Editing a minibinder against a Microbacterium alcohol dehydrogenase

Target, an alcohol dehydrogenase from Microbacterium (possibly just one domain): MRERLCSKVGCAREAVTTLTFDYGDQMAALGPLGGGTDPHAHDLCAIHTDRLSVPKGWVVIRHETLRV

Starting binder, 94 residues: SIIEKLKILANIHAPIMHRLMKDPGSKKLSDQLASVALTLAKLLKRAREEGGYSEEEEDLMDFIRNMVIDGVVFLKENGQGKEIVERTMRILNQ

Backbone model:
Amino acid sequence: MRERLCSKVGCAREAVTTLTFDYGDQMAALGPLGGGTDPHAHDLCAIHTDRLSVPKGWVVIRHETLRV
Amino acid sequence: SIIEKLKILANIHAPIMHRLMKDPGSKKLSDQLASVALTLAKLLKRAREEGGYSEEEEDLMDFIRNMVIDGVVFLKENGQGKEIVERTMRILNQ
């Protein structure tokens, strides 16, 4: 059994969300943890999922909840 | 400032990555991405050593770090830029 940890440097919290990138639309997509088969999936804990900060020109999509 | 350079380079990295994903064997695009990725990694290391950034700035730097990792993983998967990919990963993990 492999524990999946947050990818933030210095964070030891368990991951609960997966970040993926869409470079064509400059979208950062936050979704549930996948099966761990996508090397382009970047895992985040709840705290760093909630705090995600992106450069101007990027949009964050949170498919688990509607955030308005 | 380092944050402004990071933002500029991240927005250069993204379209190169988009084009490369359509043409993964392109040596030219791979070399361009690797060069930008290495520069980003060095700036991220300098920022970490300097310290004193706000929580929002640190979260932004982490987002950019994950973007750089995503790109070098793509290069590795396609057998491109091996030496620069390895150097970049070493810097990111320092």
């Amino acid at each position: 059994m492999r524990e999946r940890l947050c990818s933030k440097v210095g964070c030891a919290r368990e991951a609960v969300t997966t970040l993926t990138f869409d470079y064509g639309d400059q979208m950062a997509a936050l979704g549930p943890l996948g099966g761990g088969t996508d090397p382009h999936a970047h895992d985040l804990c709840a705290i760093h999922t909630d705090r995600l900060s992106v450069p101007k020109g990027w949009v964050v999509i949170r498919h688990e909840t509607l955030r308005v | 400032s380092i944050i402004e350079k990071l933002k500029i380079l991240a927005n250069i990295h993204a379209p190169i990555m988009h084009r490369l994903m359509k043409d993964p064997g392109s040596k030219k695009l791979s070399d361009q991405l690797a060069s930008v990725a290495l520069t980003l990694a060095k700036l991220l290391k300098r920022a970490r050593e300097e310290g004193g950034y706000s929580e929002e700035e640190e979260d932004l730097m982490d987002f950019i770090r994950n973007m750089v990792i995503d790109g070098v993983v793509f290069l590795k998967e396609n057998g491109q830029g091996k030496e620069i990919v390895e150097r970049t990963m070493r810097i990111l993990n320092q």

The site on the target has a hydrophobic middle that includes L19, F21, P55 and W58. Y23, H40 and H42 offer hydrogen bonds on one flank, and K8 and R51 bring positive charge to another. The binder lays helix 3 across these regions, while helix 1 reaches target Y23, K56 and W58.

All structures and binding effects here are computed predictions, not measurements. Each variant is made from the best design so far, called the template, and compared with it. Edits always refer to binder residues.

Q: I'm deciding whether to order D70→N. Does it bind better or worse than the template?

A: Far worse, by prediction. In helix 3, binder D70 rests against target F21 and hydrogen-bonds to Y23, H40 and H42. Asparagine has a similar shape but no charge, and with it the binder cannot be placed reliably. The starting interface appears to depend on this polar network.

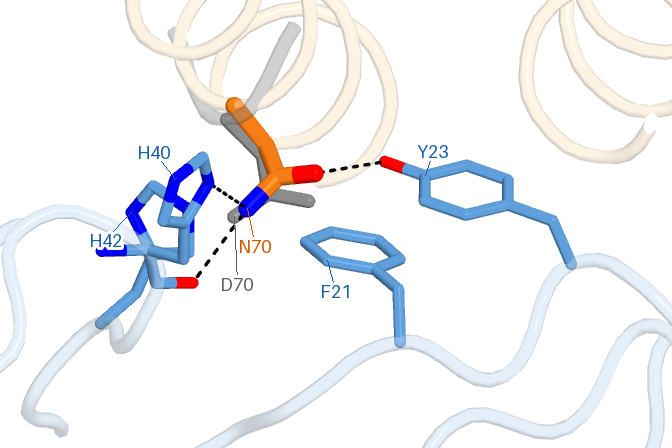
D70→N, with the old side chain in gray, the new one in orange, and target F21, Y23, H40 and H42 in blue. Only one of the repeated predictions is pictured each time, with dashes for its possible hydrogen bonds; the text follows the consensus of the predictions, so the two can differ.

Q: Would I regret ordering H18→T, M21→T, E56→Q and D70→S together?

A: Probably; predicted binding gets far worse. The edits disturb the D70 network along with binder H18 and M21, which touch target Y23 from helix 1. Binder E56 only grazes target S53. No dependable complex emerges, so the new contacts are unknown.

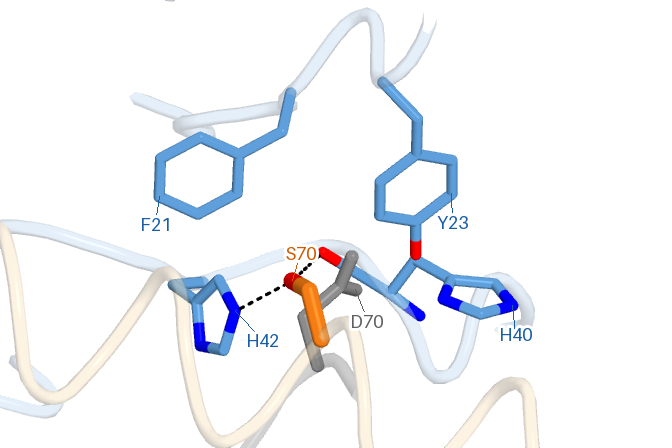
D70→S beside target F21, Y23, H40 and H42.

Q: Is binding lower or higher after H18→S, V36→T, K42→L and D59→E?

A: Lower, as modelled. In helix 3, the longer E59 keeps the salt bridge to target K8 but loses the one to R51. Binder S18 gives up target G24, and binder M21 and D70 lose target Y23 and H42 respectively. Positions 36 and 42, in helix 2, make no lasting contact before or after. No single edit can be blamed.

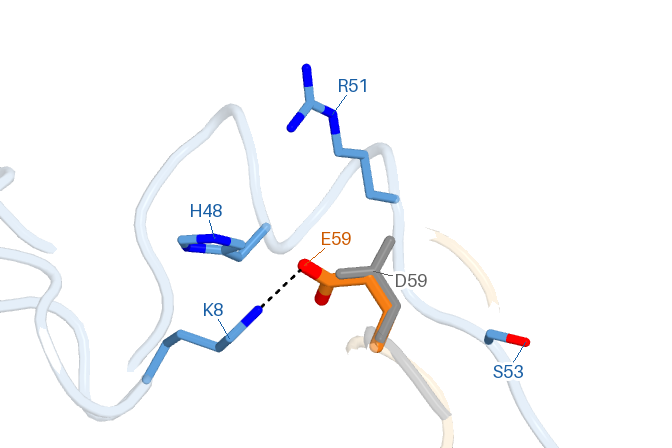
D59→E among target K8, H48, R51 and S53.

Q: I'm worried K7→E, N66→F and D70→N might wreck binding. Should I be?

A: No, they are predicted to enhance it, and this variant becomes the template. In helix 3, F66 gives up asparagine's hydrogen bond to target S7 but extends its packing beyond F21 and H42 to L19 and L44, a largely nonpolar patch suited to a phenyl ring. In helix 1, E7 settles against target P55, which lysine only brushed, and hydrogen-bonds to the K56 backbone. Binder N70 bonds to target Y23, H42 and the H40 backbone, and binder D62 gains a salt bridge to target K8.

D70→N does badly alone, so its effect seems to depend on its company. The added contacts may reduce the need for aspartate.

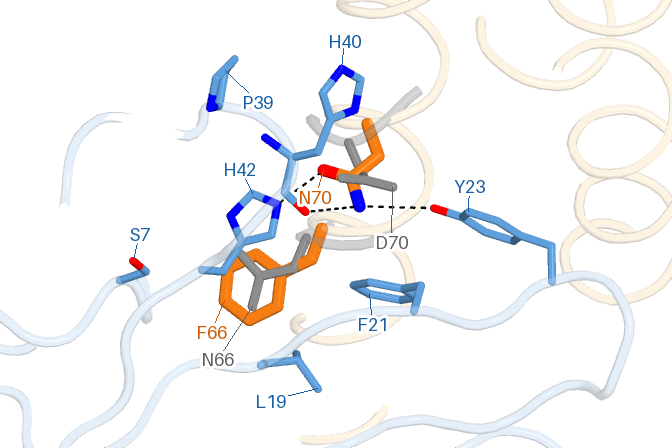
D70→N and N66→F with target S7, L19, F21, Y23, H40 and H42.

Q: How does the variant with A14→E, L60→I, F66→N and E77→W fare against the template?

A: It is predicted to fare far worse, with no trustworthy placement. The edits put a charge where binder A14 meets target W58, reshape the side chain lying on target S53 to P55, remove the ring at 66, and replace a hydrogen-bond partner of target H40. Any of these could contribute.

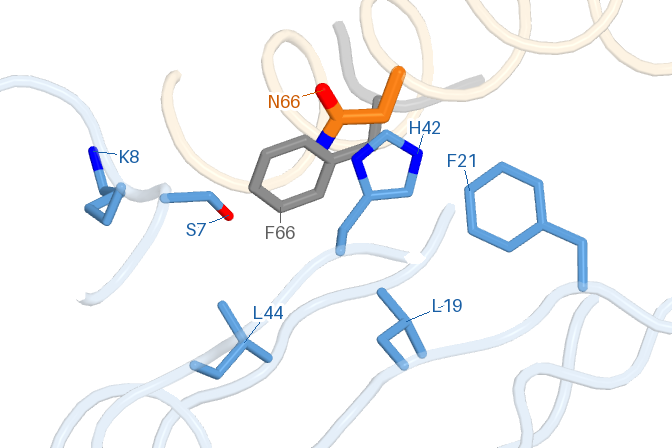
F66→N near target S7, L19, F21, H42 and L44.

Q: I'm considering E7→M, F66→H and E77→H. Does that variant bind better or worse?

A: Worse; computed binding drops. Binder H66 hydrogen-bonds to target H42 and the A41 backbone but no longer reaches S7 or L44. Binder M7 touches target K56 without bonding to its backbone, H77 lets go of target H40, and N70 loses its bonds to target H40 and H42. The new hydrogen bonds apparently do not repay these losses.

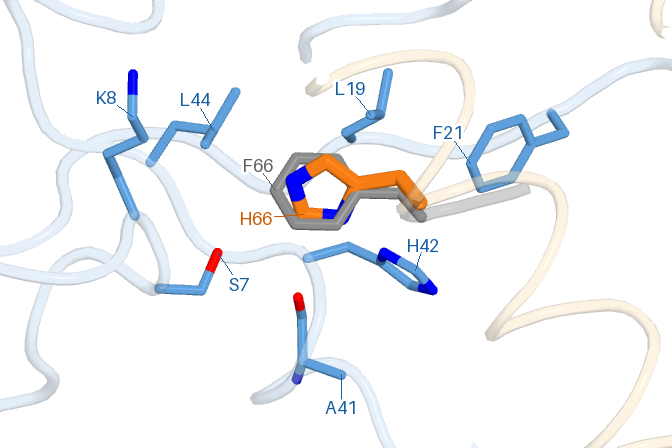
F66→H with target L19, F21, A41, H42 and L44.

Q: Is the set E56→T, D59→W, L60→S and V73→N something I'd regret ordering?

A: Probably; binding is expected to weaken. Along helix 3, W59 spreads over target K8, H48, R51 and S53 but forfeits the salt bridges. Binder S60 loses target V54 and P55, and N73 loses target P39 and most of its contact with H40. Position 56 stays marginal. Binder E7 and N11 also lose their bonds to target K56 and W58.

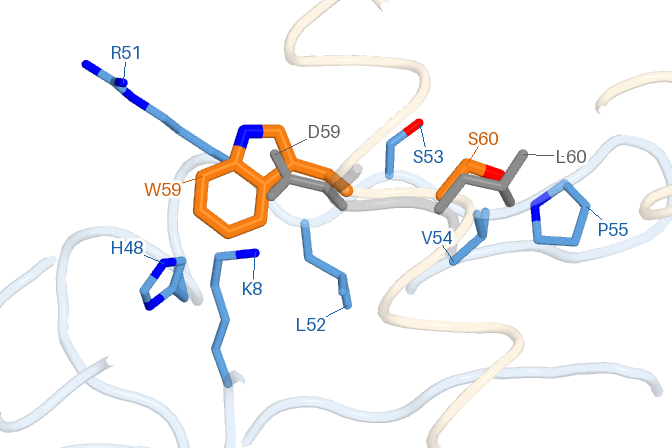
D59→W and L60→S against target K8, H48, R51, S53, V54 and P55.

Q: After E7→L, E56→W and F74→R, is binding lower or higher?

A: Much lower, in the prediction. Binder L7 still touches target P55, but its side chain cannot hydrogen-bond to K56, and binder N11 loses its bonds to target K56 and W58. In helix 3, W56 only skims target S53, while R74 adds a hydrogen bond to target H40. A loosened helix 1 is one plausible cause.

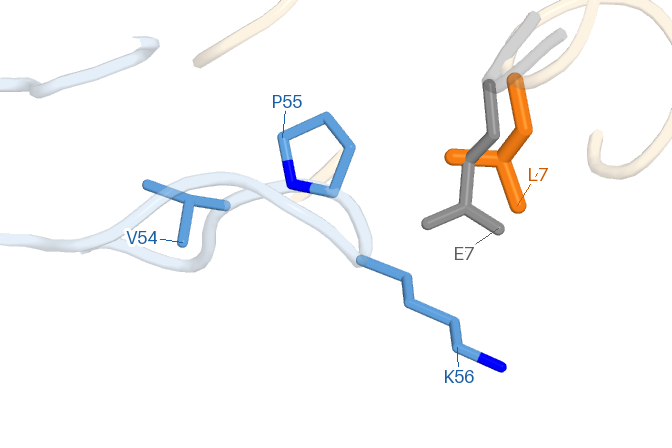
E7→L beside target V54, P55 and K56.

Q: Should I worry that L60→N, F66→Q and M67→V might spoil binding?

A: Yes, it is predicted to worsen. Binder N60 and Q66 gain hydrogen bonds, to target S53 and V54 and to target H42 respectively, but give up packing on target P55, L19 and L44. The shorter V67 no longer reaches target Y23. This stretch of helix 3 seems better served by nonpolar bulk.

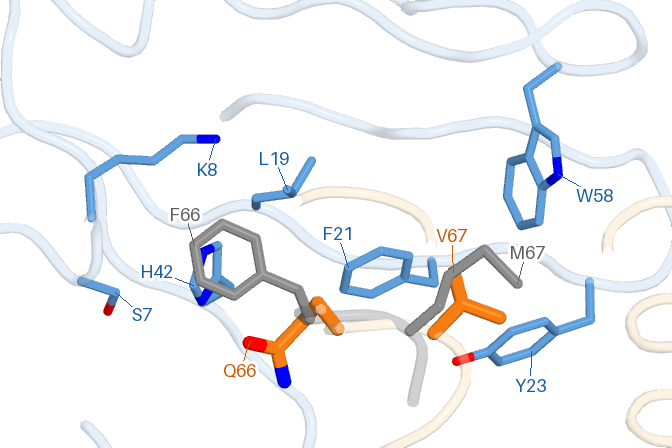
F66→Q and M67→V with target L19, F21, Y23, H42 and W58.

Q: How does E77→D compare with the template?

A: It fares about equally in the prediction, and the template stays. Binder E77, farther along helix 3, touches and hydrogen-bonds to target H40, whereas the shorter aspartate makes no stable contact. That bond apparently contributes little.

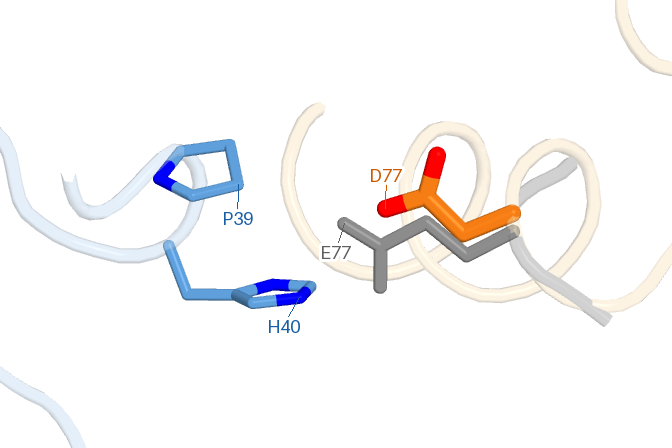
E77→D near target P39 and H40.

Q: If I order E7→I, D59→E, F63→R and N70→D together, is binding better or worse?

A: Far worse as computed, with no reliable bound structure. In the template, F63 sits in helix 3 among target L19, F21, A28, V54, P55 and W58. Burying a charged arginine there is likely to be costly, although the edits at 7, 59 and 70 also alter residues that make polar contacts.

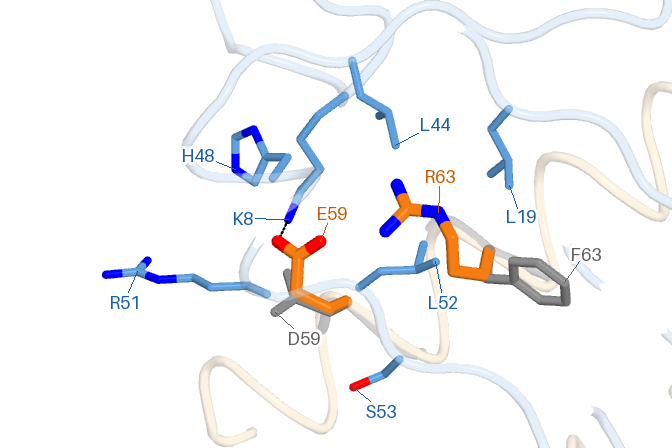
F63→R and D59→E with target K8, L19, L44, H48, R51 and L52.

Q: Binding-wise, would I regret L60→H?

A: Probably; modelled binding gets worse. Histidine hydrogen-bonds to target S53 and the V54 backbone but loses leucine's contact with P55. Binder E7 and N11 lose their bonds to target K56 and W58, though N11 gains one to target Q26, and binder F63 leaves target L19. This lone edit suggests that leucine's fit helps seat both contacting helices.

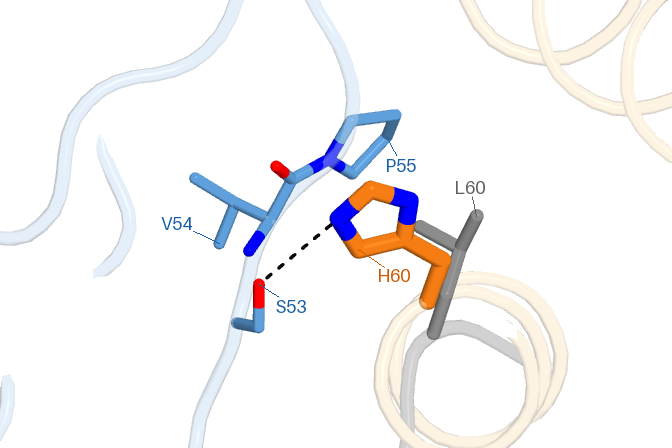
L60→H against target S53, V54 and P55.

Q: Does binding end up lower or higher with N11→H, H18→N, E55→R and M67→A?

A: It is predicted to be lower. Binder H11 keeps the bond to the target K56 backbone but loses the one to W58, while N18 preserves the earlier contacts. In helix 3, R55 turns a salt bridge with target R51 into a meeting of like charges, and the small A67 loses target Y23 and W58. Repulsion and lost contacts may both matter.

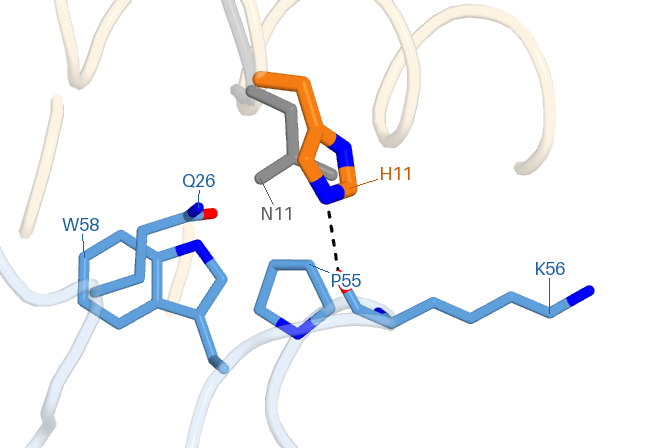
N11→H with target Q26, P55, K56 and W58.

Q: I'm uneasy about I64→W, F66→G, V73→N and F74→T. Should I be?

A: Yes, binding is predicted to fall sharply. With no side chain, G66 leaves the patch around target L19, F21 and L44 largely uncovered, and N73 retreats from target P39 and H40. Binder E7 and N11 lose their bonds to target K56. New contacts from binder W64 to target P55 and from T74 to target H40 do not appear to compensate.

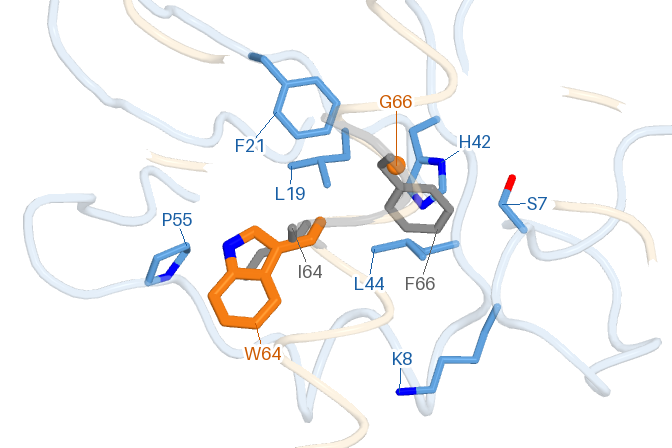
F66→G and I64→W with target L19, F21, H42, L44 and P55.

Q: Could you describe how E7→D, H18→S and N70→D fare together?

A: About as well as the template, by prediction, so they are not carried forward. Binder D7 retains the bond to the target K56 backbone, and S18 keeps target Y23 while losing G24. Binder D70 bonds to target Y23 and H40 but not H42. With F66 present, either aspartate or asparagine seems workable at 70.

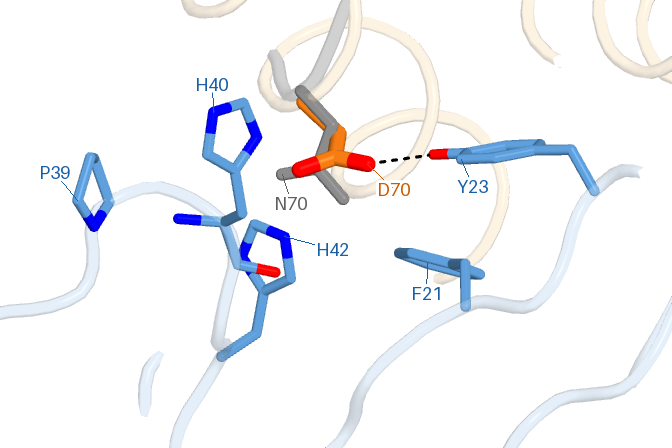
N70→D among target F21, Y23, P39, H40 and H42.

Q: I'm weighing an order for F74→L. Does it bind better or worse?

A: Far better; predicted binding improves greatly, and this becomes the template. Binder F74 in helix 3 lies against target H40, which leucine hardly reaches. Binder F66 gains contact with target K8, while M21 and M67 ease away from target Y23. These contacts do not explain so large a gain.

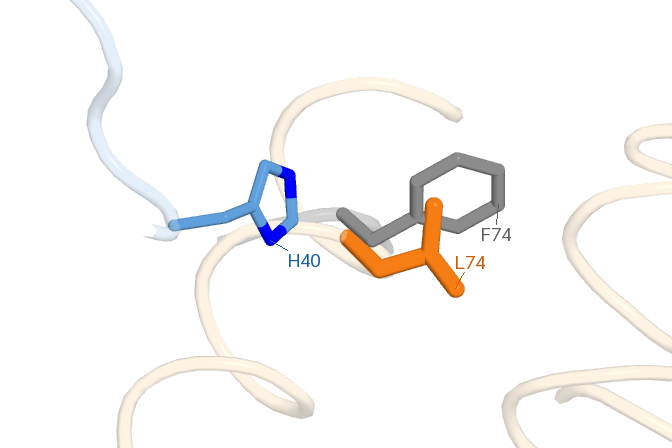
F74→L beside target H40.

Q: Is M21→Q an edit I'd regret ordering?

A: Not really; computed binding is essentially unchanged, and the template stays. In this template, methionine at this helix 1 position only brushes target Y23, and glutamine does likewise.

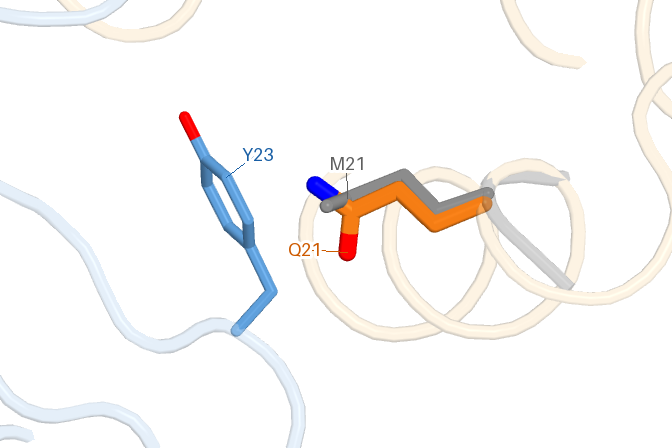
M21→Q beside target Y23.

Q: Is binding lower or higher after H18→S, E55→Y, D59→Y and D62→M?

A: Higher, as modelled, and all four edits enter the template. Binder Y59 lies against target K8, H48 and R51 and hydrogen-bonds to R51, while binder M62 reaches target K8, L44 and H48. Binder Y55 has no persistent contact, and S18 keeps only target Y23. The backbone of binder E56 gains a bond to target S53, and M67 regains target Y23.

The salt bridges from 55, 59 and 62 are all gone. Lysine and arginine have long hydrocarbon stems, so broader packing may outweigh charge pairing here, though no edit is tested alone.

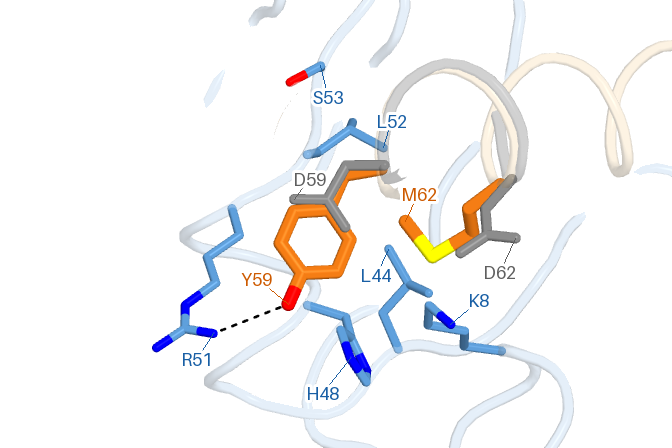
D59→Y and D62→M with target K8, L44, H48 and R51.

Q: I'm worried E7→K, F66→N and N70→D might wreck binding. Should I be?

A: Yes, it is predicted to become far worse. These edits restore the starting residues. Binder K7 loses target P55 and K56, and N66 recovers its bond to target S7 but abandons L19 and L44. Binder D70 regains its original network, which suggests that the damage lies mainly at 7 or 66.

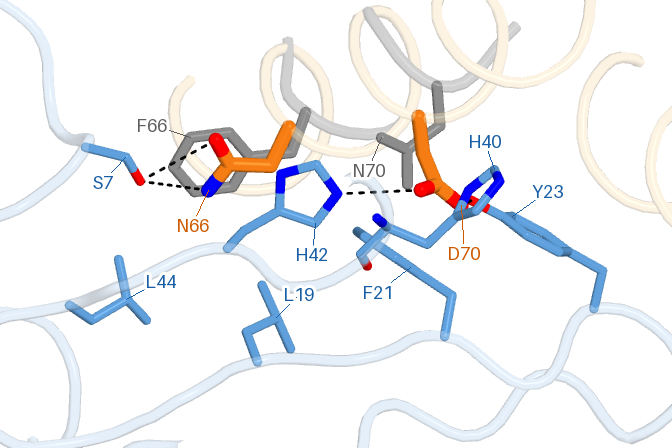
N70→D and F66→N with target S7, L19, F21, Y23, H40, H42 and L44.

The best design carries K7→E, H18→S, E55→Y, D59→Y, D62→M, N66→F, D70→N and F74→L. Its interface is modelled with confidence, and it is predicted to bind far better than the starting binder.

Final sequence: SIIEKLEILANIHAPIMSRLMKDPGSKKLSDQLASVALTLAKLLKRAREEGGYSYEEEYLMMFIRFMVINGVVLLKENGQGKEIVERTMRILNQ

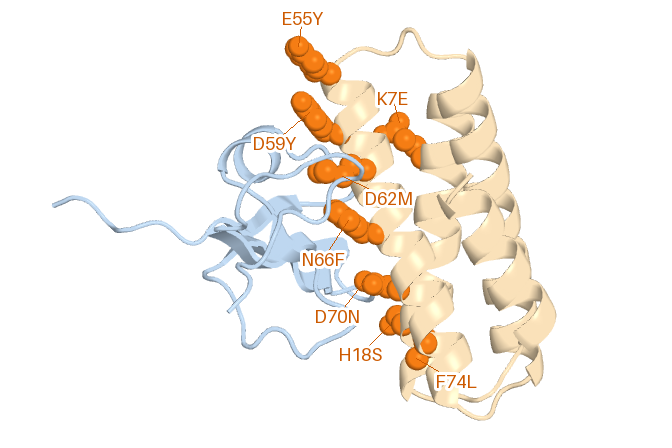
The whole final complex, with the target in pale blue, the binder in pale orange, and side chains that differ from the start as orange spheres.

For this target, the predictions favor a nonpolar face on binder helix 3: L60 on target V54 and P55, F63 in the hydrophobic middle, F66 over target L19, F21 and L44, and M67 against target F21, Y23 and W58. Every variant that replaces one of these fares worse, even when it adds hydrogen bonds, though only L60 is tested alone. Beside target K8, H48 and R51, the favored combination includes binder Y59 and M62 in place of acids. At 74, leucine is strongly preferred to phenylalanine for reasons the contacts leave open.

Around that face, the predictions favor an acidic residue at binder 7 bonding to the target K56 backbone, N11 bridging target K56 and W58, and asparagine or aspartate at 70 facing target Y23 and H40. Binder positions 21 and 77 tolerate glutamine and aspartate respectively. The predictions argue against small, polar or charged replacements in the nonpolar face, a positive charge beside target R51, and removing the charge at 70 from an otherwise unimproved interface.